The target is a bacterial antibiotic biosynthesis monooxygenase.

Target sequence: MLLIIAVIKMKALPEKCLELKQTPLALIEPTRNEKGCLSFDVLRDIEHENCFTLLHQWMSRESLDKYLCSDPFAVLKGTSSLLISPPQIMINTVSESLGLQCWWGRWMK

Starting nanobody (VHH), numbered sequentially rather than by an antibody scheme: QVQLQESGGGLVQAGGSLRLSCAVSGISISRLLTYWYRQAPGKQRELVAIIFTSGDTFYADSAKGRFTISRDNTKNTVYLQMDNLKPEDTAVYYCNAVDEDELYWGQGTQVTVSS

A model of the two together, with the target as the first chain:
């Protein structure tokens, strides 16, 4: 099973920062309820308060593709008018995922 | 102390209408993104409608053309008008809101649509 990581970076127009903050927060539960969603996190850049990142993890490309046709994603597409420029979107297929157990011995040395 | 209080649920025959109210205290609704979720028995919660701080709205596919979200800033209340109700609309309806960093949840109001 190949994990899919989707990263969406957005920079809000100064006067739209509140709405861009509010919108992804309202979508947390419905996005996490989508079939195959492993996680959905809303992150704010501490150094740039108008910059937001949505970090998605999906069980498969099929589950991500179904989400892209969903109502929660339609709401996100509507946020384009809130941004200084088009969002940066990266979709990555993960070939290997290592946990803390794999790195713990190196960390403790 | 922000509170969301839903009302207006009940039993209605198919084809009928209901208006749900979400009375907000402790904060002005003009600062809130407010939305309605619903949860039918044995199902996950699903988005129904959103009203943004701008006053713009969004509707889920299942709600388009039948449901209308609105607000009255003088009463600090958000409404969900539900027309042409179907048995599939039977659910607990939740009013939820987001300010800058806080999420607020209502307790839910039951809507039951009989055939």
């Amino acid at each position: 099973m190949l994990l899919i990581i989707a990263v969406i970076k957005m920079k809000a127009l100064p006067e739209k920062c509140l709405e861009l903050k509010q919108t992804p927060l309202a979508l947390i539960e419905p996005t996490r309820n989508e079939k195959g969603c492993l996680s959905f996190d809303v992150l704010r850049d501490i150094e740039h308060e108008n910059c937001f990142t949505l970090l998605h993890q999906w069980m498969s490309r099929e589950s991500l593709d179904k989400y892209l046709c969903s109502d929660p994603f339609a709401v996100l597409k509507g946020t384009s008018s809130l941004l200084i420029s088009p969002p940066q979107i990266m979709i990555n297929t993960v070939s290997e995922s290592l946990g803390l157990q794999c790195w713990w011995g190196r960390w403790m040395k | 102390q922000v509170q969301l209080q839903e009302s207006g649920g009940g039993l209605v025959q198919a084809g009928g209408s209901l208006r749900l109210s979400c009375a907000v205290s402790g904060i002005s609704i003009s600062r809130l993104l407010t939305y309605w979720y619903r949860q039918a028995p044995g199902k996950q919660r699903e988005l129904v409608a959103i009203i943004f701080t701008s006053g713009d709205t969004f509707y889920a596919d299942s709600a388009k053309g039948r449901f209308t979200i609105s607000r009255d800033n003088t009463k600090n209340t958000v409404y969900l008008q539900m027309d042409n109700l179907k048995p599939e609309d039977t659910a607990v309806y939740y009013c939820n809101a987001v300010d800058e960093d806080e999420l607020y949840w209502g307790q839910g109001t039951q809507v039951t649509v009989s055939s």

All structures and binding effects here are computed predictions, not laboratory measurements.

In the binder, Leu33 of CDR1 rests against the target's Gln22, Thr23 and Ala26, and Phe58 of CDR2 against Asp71, Ala74 and Val75. Does L33D with F58R reduce predicted affinity?

Result: Yes, sharply, and the model cannot place the mutant reliably. Both edits put charge where a hydrophobic side chain meets the target, which may be costly, but their effects cannot be separated. The starting design remains the baseline.

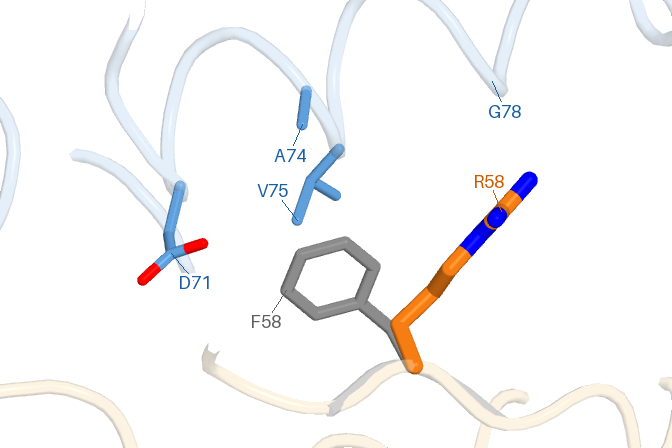
F58R laid onto the baseline pose, with the old side chain gray, the new one orange and target residues Asp71, Ala74, Val75 and Gly78 blue. Here and below, any dashes link polar atoms that lie close in one sampled model; the text follows the consensus of the predictions, so the two can differ.

The binder's Leu103, in CDR3, touches Leu25 on a target helix. Should L103Y be considered a gain-of-binding mutant?

Result: No, it is predicted to lose much of its binding, and no dependable pose emerges. A large ring with a polar tip probably fits poorly beside the target's leucine.

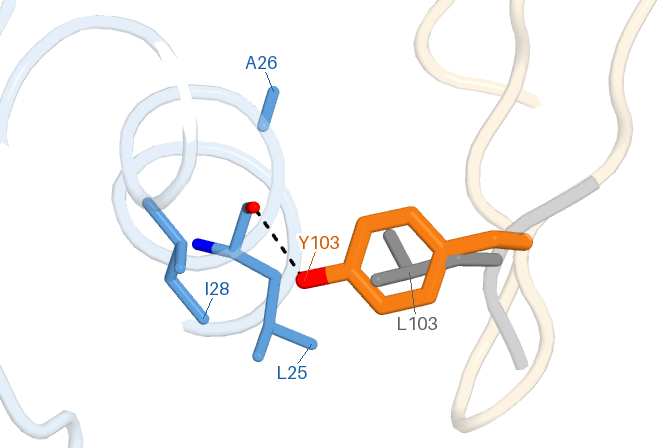
L103Y beside target residues Leu25, Ala26 and Ile28.

The binder's Thr53, in CDR2, only grazes the target's Glu19 and Gln22. Might T53I make this a weaker binder?

Result: Not weaker; stronger, by prediction. Ile53 settles against the target's Leu18 and Glu19. Trading a hydroxyl for more hydrocarbon probably lets it cover the leucine and the nonpolar stem of the glutamate. T53I enters the baseline.

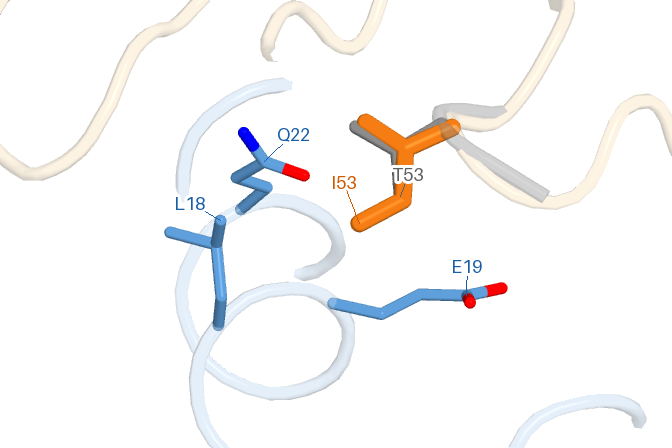
T53I with target residues Leu18, Glu19 and Gln22.

The binder's Ile53 now touches the target's Leu18 and Glu19. Its Val98, in CDR3, nestles against the target's Gln22, Leu25 and Ala26, with a backbone hydrogen bond to Gln22. Is I53L with V98L an order one would regret?

Result: Probably; predicted binding is far worse, with no reliable pose. Both edits preserve hydrophobicity but move the side chain's branch point, so shape may matter at one or both sites.

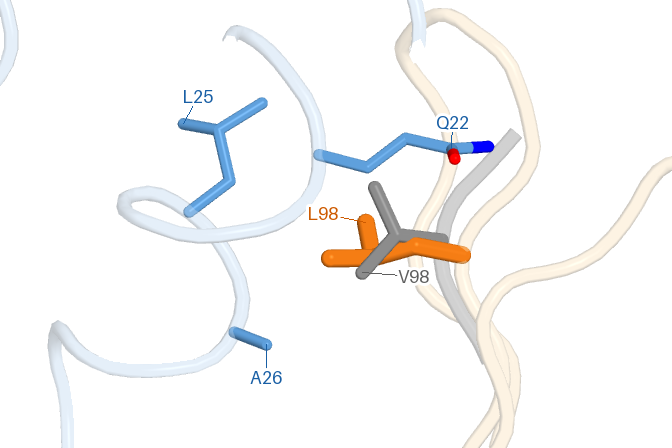
V98L with target residues Gln22, Leu25 and Ala26.

The binder's Tyr35, in CDR1, leans on the target's Ala26, which binder Val98 also touches along with Gln22 and Leu25. Y35F with V98H: gain, loss or wash?

Result: A large predicted loss, leaving the pose uncertain. A polar histidine ring may not fit valine's space against the helix, although the missing tyrosine hydroxyl could also contribute.

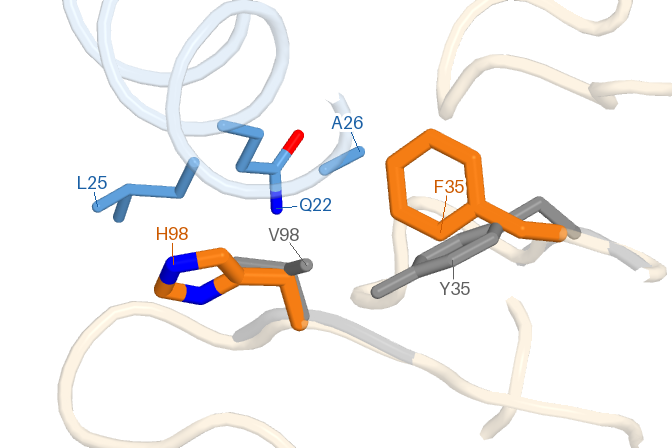
V98H and Y35F laid onto the baseline pose, near target residues Gln22, Leu25 and Ala26.

In the current baseline, the binder's Leu33 lies against the target's Gln22 and Thr23. Does L33D alone reduce predicted affinity?

Result: Yes, greatly, and the model finds no convincing arrangement. This edit is therefore damaging even without F58R. Aspartate likely loses leucine's nonpolar contact and brings a charge that is costly to shield from water.

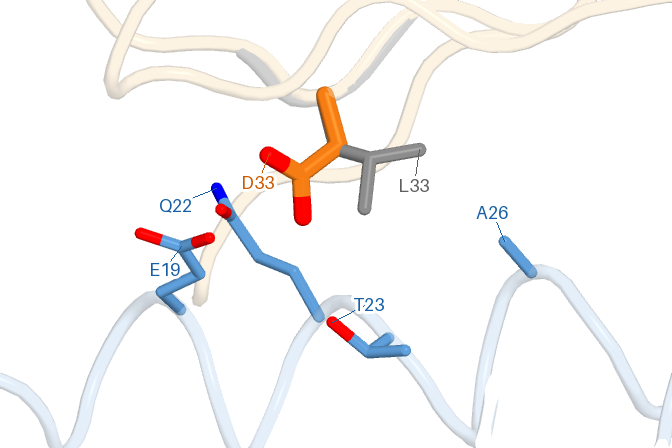
L33D laid onto the baseline pose, facing target residues Glu19, Gln22, Thr23 and Ala26.

The binder's Ile53 meets the target's Leu18 and Glu19, while its Phe58 covers Asp71, Ala74 and Val75 in a separate helical patch. Should I53V with F58W count as a gain of binding?

Result: Yes, it gains predicted binding. Val53 keeps the Glu19 contact, and Trp58 lies on Asp71 and Val75. Binder Leu47 now reaches target Pro30 and binder Ser54 hydrogen-bonds to Glu19, while binder Tyr37 loses its hydrogen bond to the target's Ala26 backbone. The broader ring or a small shift in seating could explain the gain. Both edits join the baseline.

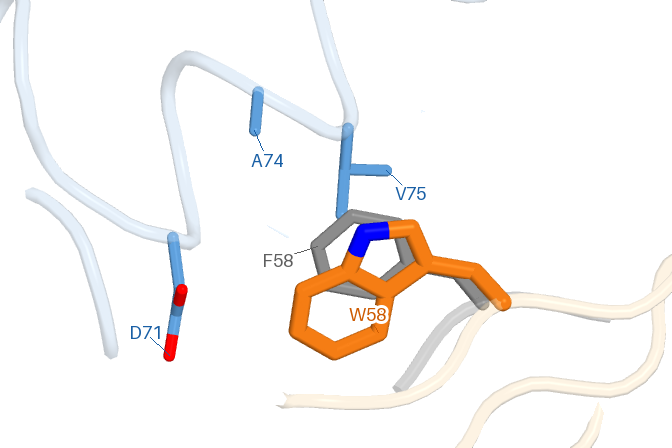
F58W with target residues Asp71, Ala74 and Val75.

The binder's Tyr35 touches the target's Ala26, and its Trp58 touches Asp71 and Val75. Would Y35L with W58L make it a weaker binder?

Result: Yes, a much weaker one in the prediction, with no settled pose. Leucine is hydrophobic but lacks the reach and flat face of a ring, which one or both positions may need.

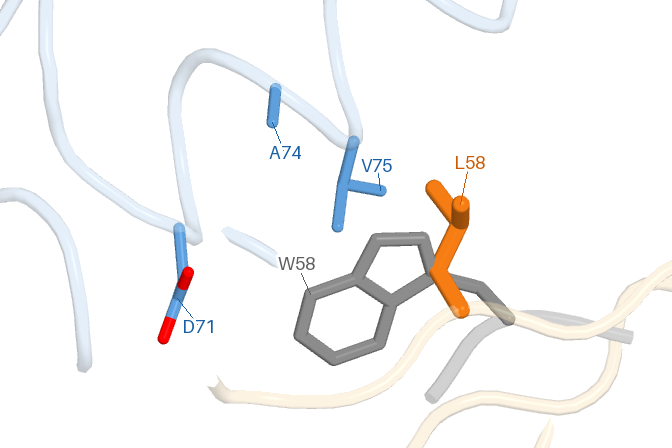
W58L with target residues Asp71, Ala74 and Val75.

The binder's Leu33 here contacts the target's Gln22, Thr23 and Ala26. Would one regret ordering L33E?

Result: Probably; modelled binding falls steeply and the mutant cannot be positioned with confidence. Glutamate fares like the shorter aspartate, suggesting that negative charge is the problem, perhaps aggravated by the target's nearby Glu19.

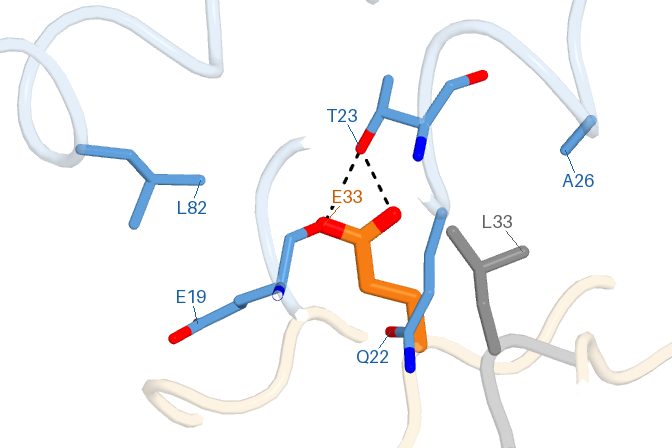
L33E with target residues Glu19, Gln22, Thr23, Ala26 and Leu82.

The binder's Ser30, in CDR1, has no persistent contact with the target, and its Val53 touches the target's Glu19. S30T with V53I: gain, loss or wash?

Result: A predicted wash. Thr30 makes no lasting contact either. Ile53 adds target Leu18, but binder Phe52 loses target Thr23 and binder Ser54 loses its hydrogen bond to Glu19. These changes may offset one another, and the baseline stays.

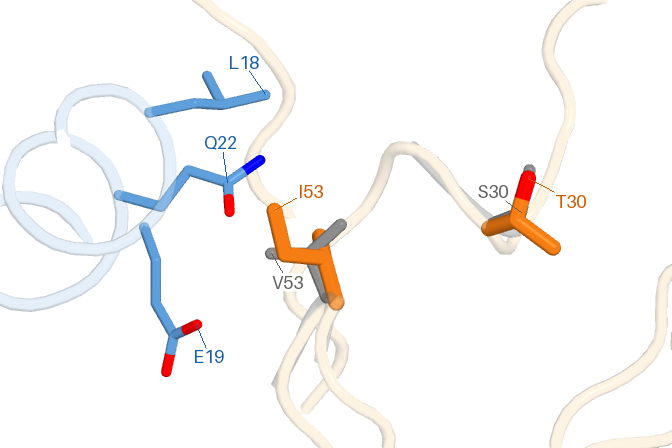
V53I and S30T, with target residues Leu18, Glu19 and Gln22.

The binder's Leu33 sits on the target's Gln22, Thr23 and Ala26, and its Ser54, in CDR2, hydrogen-bonds to Glu19. Does L33M with S54G reduce predicted affinity?

Result: Yes, substantially. Met33 keeps leucine's partners, but Gly54, lacking a hydroxyl, only brushes Glu19. Binder Tyr37 and Leu47 also let go of target Glu29 and Pro30, respectively, and binder Asp101 loses its salt bridge to target Lys21. Either edit's added flexibility might unsettle the wider interface.

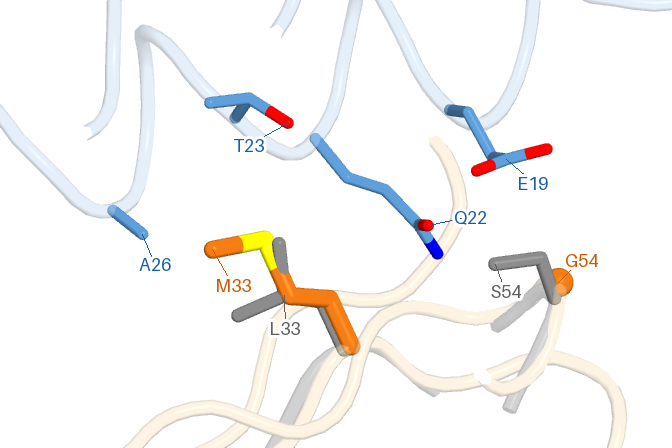
L33M and S54G, with target residues Glu19, Gln22, Thr23 and Ala26.

In CDR2, the binder's Phe52 lies against the target's Glu19 and Thr23, and its Val53 against Glu19. Is F52Y with V53I a gain-of-binding mutant?

Result: No, predicted binding drops a long way. Tyr52 keeps Glu19 but not Thr23, Ile53 adds Leu18, and binder Ser54 loses its hydrogen bond. The same contact changes accompany the neutral S30T with V53I, so they do not explain the drop. The added hydroxyl is the likelier culprit, though it is not tested alone.

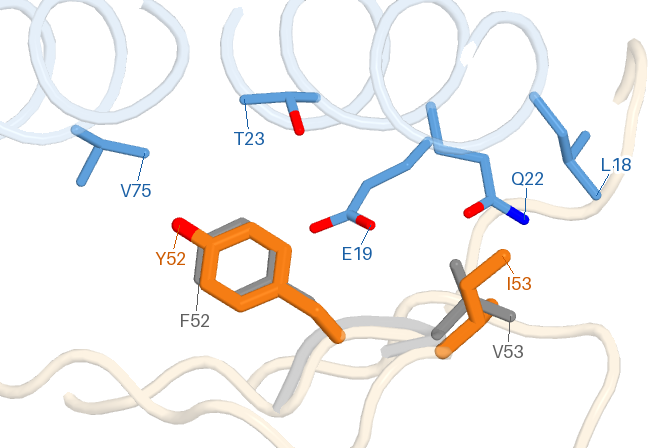
F52Y and V53I, with target residues Leu18, Glu19, Gln22, Thr23 and Val75.

The binder's Glu100, in CDR3, touches the target's Leu18 and makes a backbone hydrogen bond with Lys21. Might E100Y make this a weaker binder?

Result: Yes, far weaker as modelled, with no trustworthy pose. The edit removes a negative charge near the target's Lys21 and Arg44 and substitutes a rigid ring, either of which could be unfavorable.

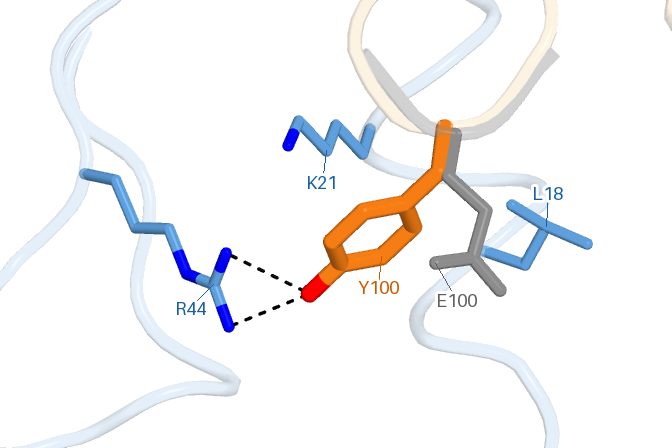
E100Y with target residues Leu18, Lys21 and Arg44.

The binder's Val98 fits against the target's Gln22, Leu25 and Ala26, and its Asp101, also in CDR3, forms a salt bridge with Lys21. Would V98F with D101W be an order to regret?

Result: Probably; expected binding is much worse and the placement is unresolved. Phenylalanine may crowd the helix, and tryptophan cannot form the salt bridge. The share due to each is unknown.

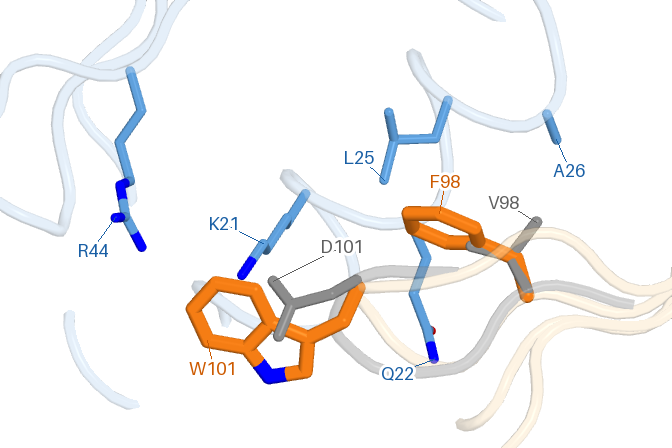
V98F and D101W laid onto the baseline pose, with target residues Lys21, Gln22, Leu25, Ala26 and Arg44.

In the current baseline, neither the binder's Asp56 in CDR2 nor its Leu103 in CDR3 holds a steady contact with the target. D56S with L103V: gain, loss or wash?

Result: A predicted gain. Ser56 lightly touches the target's Glu19, and Val103 rests on Leu25. Removing an acid near Glu19 may ease repulsion, and compact valine may sit better than leucine, let alone tyrosine. Neither edit is isolated, and both enter the baseline.

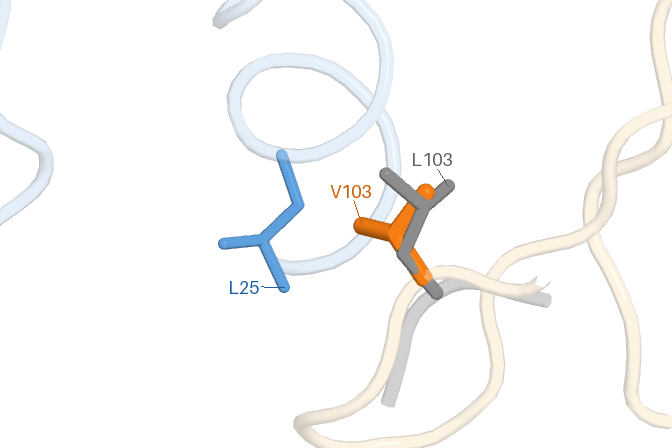
L103V beside the target's Leu25.

The binder's Ser54 hydrogen-bonds to the target's Glu19, and its Val98 contacts Gln22, Leu25 and Ala26. Does S54R with V98N reduce predicted affinity?

Result: Yes, severely, and no credible pose is found. Arginine could in principle pair with Glu19 but may be too long here, while asparagine puts a polar amide against the nonpolar Leu25 and Ala26. Either could be responsible.

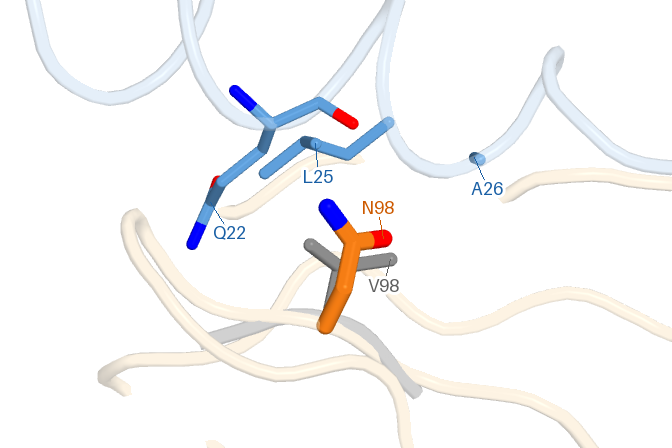
V98N laid onto the baseline pose, with target residues Gln22, Leu25 and Ala26.

The binder's Ile29, in CDR1, makes no consistent contact with the target, while its Val53 meets the target's Glu19. Should I29V with V53I be considered a gain of binding?

Result: No, predicted binding is about the same. Val29 has no steady partner, and Ile53 again reaches target Leu18 without an evident net benefit. Position 53 seems to accept either valine or isoleucine, and the baseline is kept.

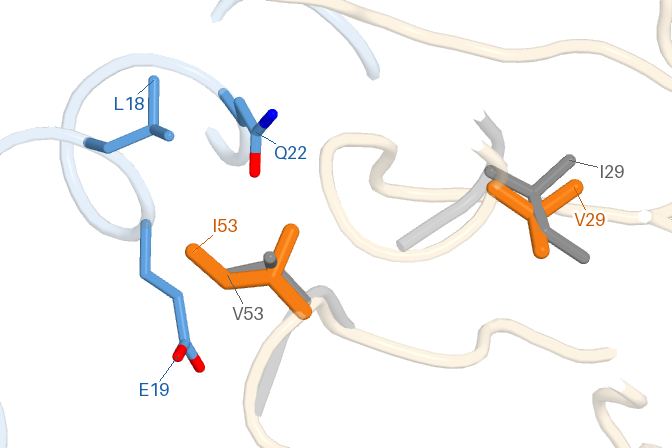
V53I and I29V, with target residues Leu18, Glu19 and Gln22.

In CDR1, the binder's Arg31 makes a backbone hydrogen bond with the target's Gln22, and its Leu33 touches Gln22, Thr23 and Ala26. Would R31Y with L33H make it a weaker binder?

Result: Yes, considerably weaker by prediction, and the pose is in doubt. A polar ring may suit position 33 no better than the acids do. A backbone bond need not depend on arginine, but R31Y could still alter the loop.

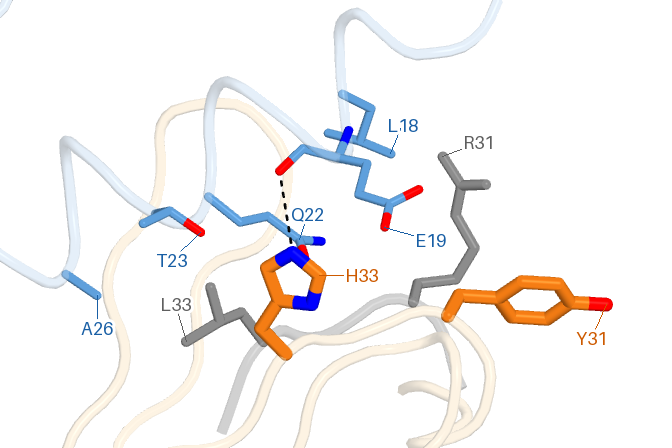
L33H and R31Y, with target residues Leu18, Glu19, Gln22, Thr23 and Ala26.

The binder's Val98 and Asp99 both make backbone hydrogen bonds with the target's Gln22, and Val98 also presses against Gln22, Leu25 and Ala26. Is V98F with D99S an order one would regret?

Result: Probably; computed binding is far worse, and the model cannot settle on a pose. Phenylalanine may again be too bulky, or Asp99 may help shape CDR3. Every mutant that replaces Val98 fares badly, but each also carries another edit.

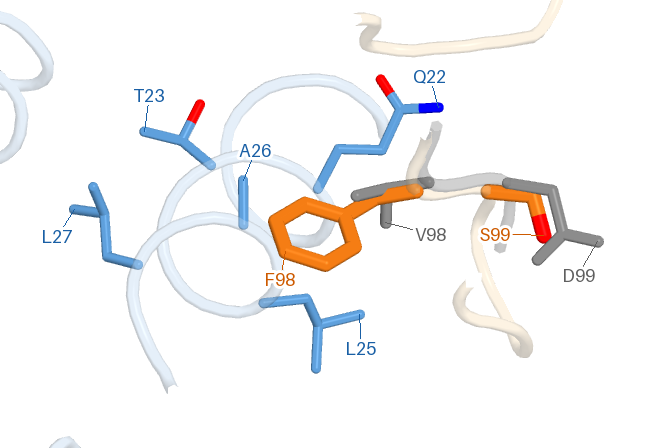
V98F and D99S laid onto the baseline pose, with target residues Gln22, Thr23, Leu25, Ala26 and Leu27.

The best design carries T53V, D56S, F58W and L103V. It is predicted to bind far better than the starting nanobody, with a confidently modelled interface.

Final sequence: QVQLQESGGGLVQAGGSLRLSCAVSGISISRLLTYWYRQAPGKQRELVAIIFVSGSTWYADSAKGRFTISRDNTKNTVYLQMDNLKPEDTAVYYCNAVDEDEVYWGQGTQVTVSS

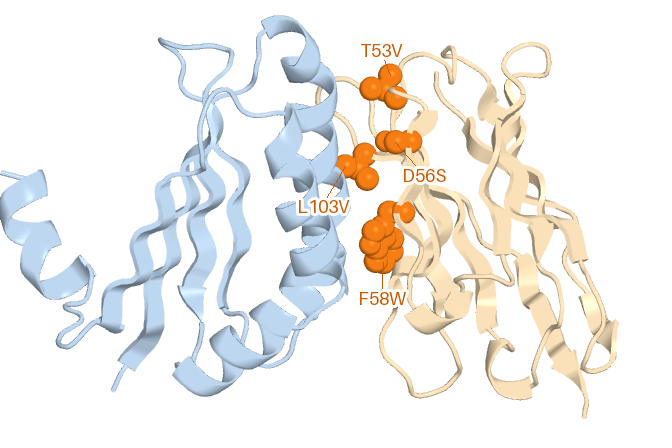
The whole final complex, with the target pale blue, the binder pale orange and the side chains that differ from the start as orange spheres.

The predictions favor a close, largely nonpolar fit to the target's helical face around Gln22, Thr23, Leu25 and Ala26. On the binder, that means leucine at 33 and valine at 98 and 103, with Tyr35 against the target's Ala26. Backbone hydrogen bonds from binder Arg31, Val98 and Asp99 hold the target's Gln22. Around the target's Glu19, the favored binder residues are phenylalanine at 52, valine or isoleucine at 53, and serine at 54 and 56. The target's Asp71 and Val75 appear to suit a broad aromatic at binder position 58, with Ile50 alongside.

Charges pair up around this core: binder Glu100 with target Lys21, binder Asp101 with Arg44 on a target strand, and binder Arg45 with target Glu29. The binder's framework also contributes, with Tyr37 and Leu47 on the target's Pro30 and Trp105 on Glu29.

The predictions argue most directly against acids at binder position 33 and tyrosine at 100 or 103. On the less certain evidence of paired edits, they also discourage larger or polar side chains at 98, a hydroxyl on the ring at 52, giving up the rings at 35 and 58, and replacing Ser54.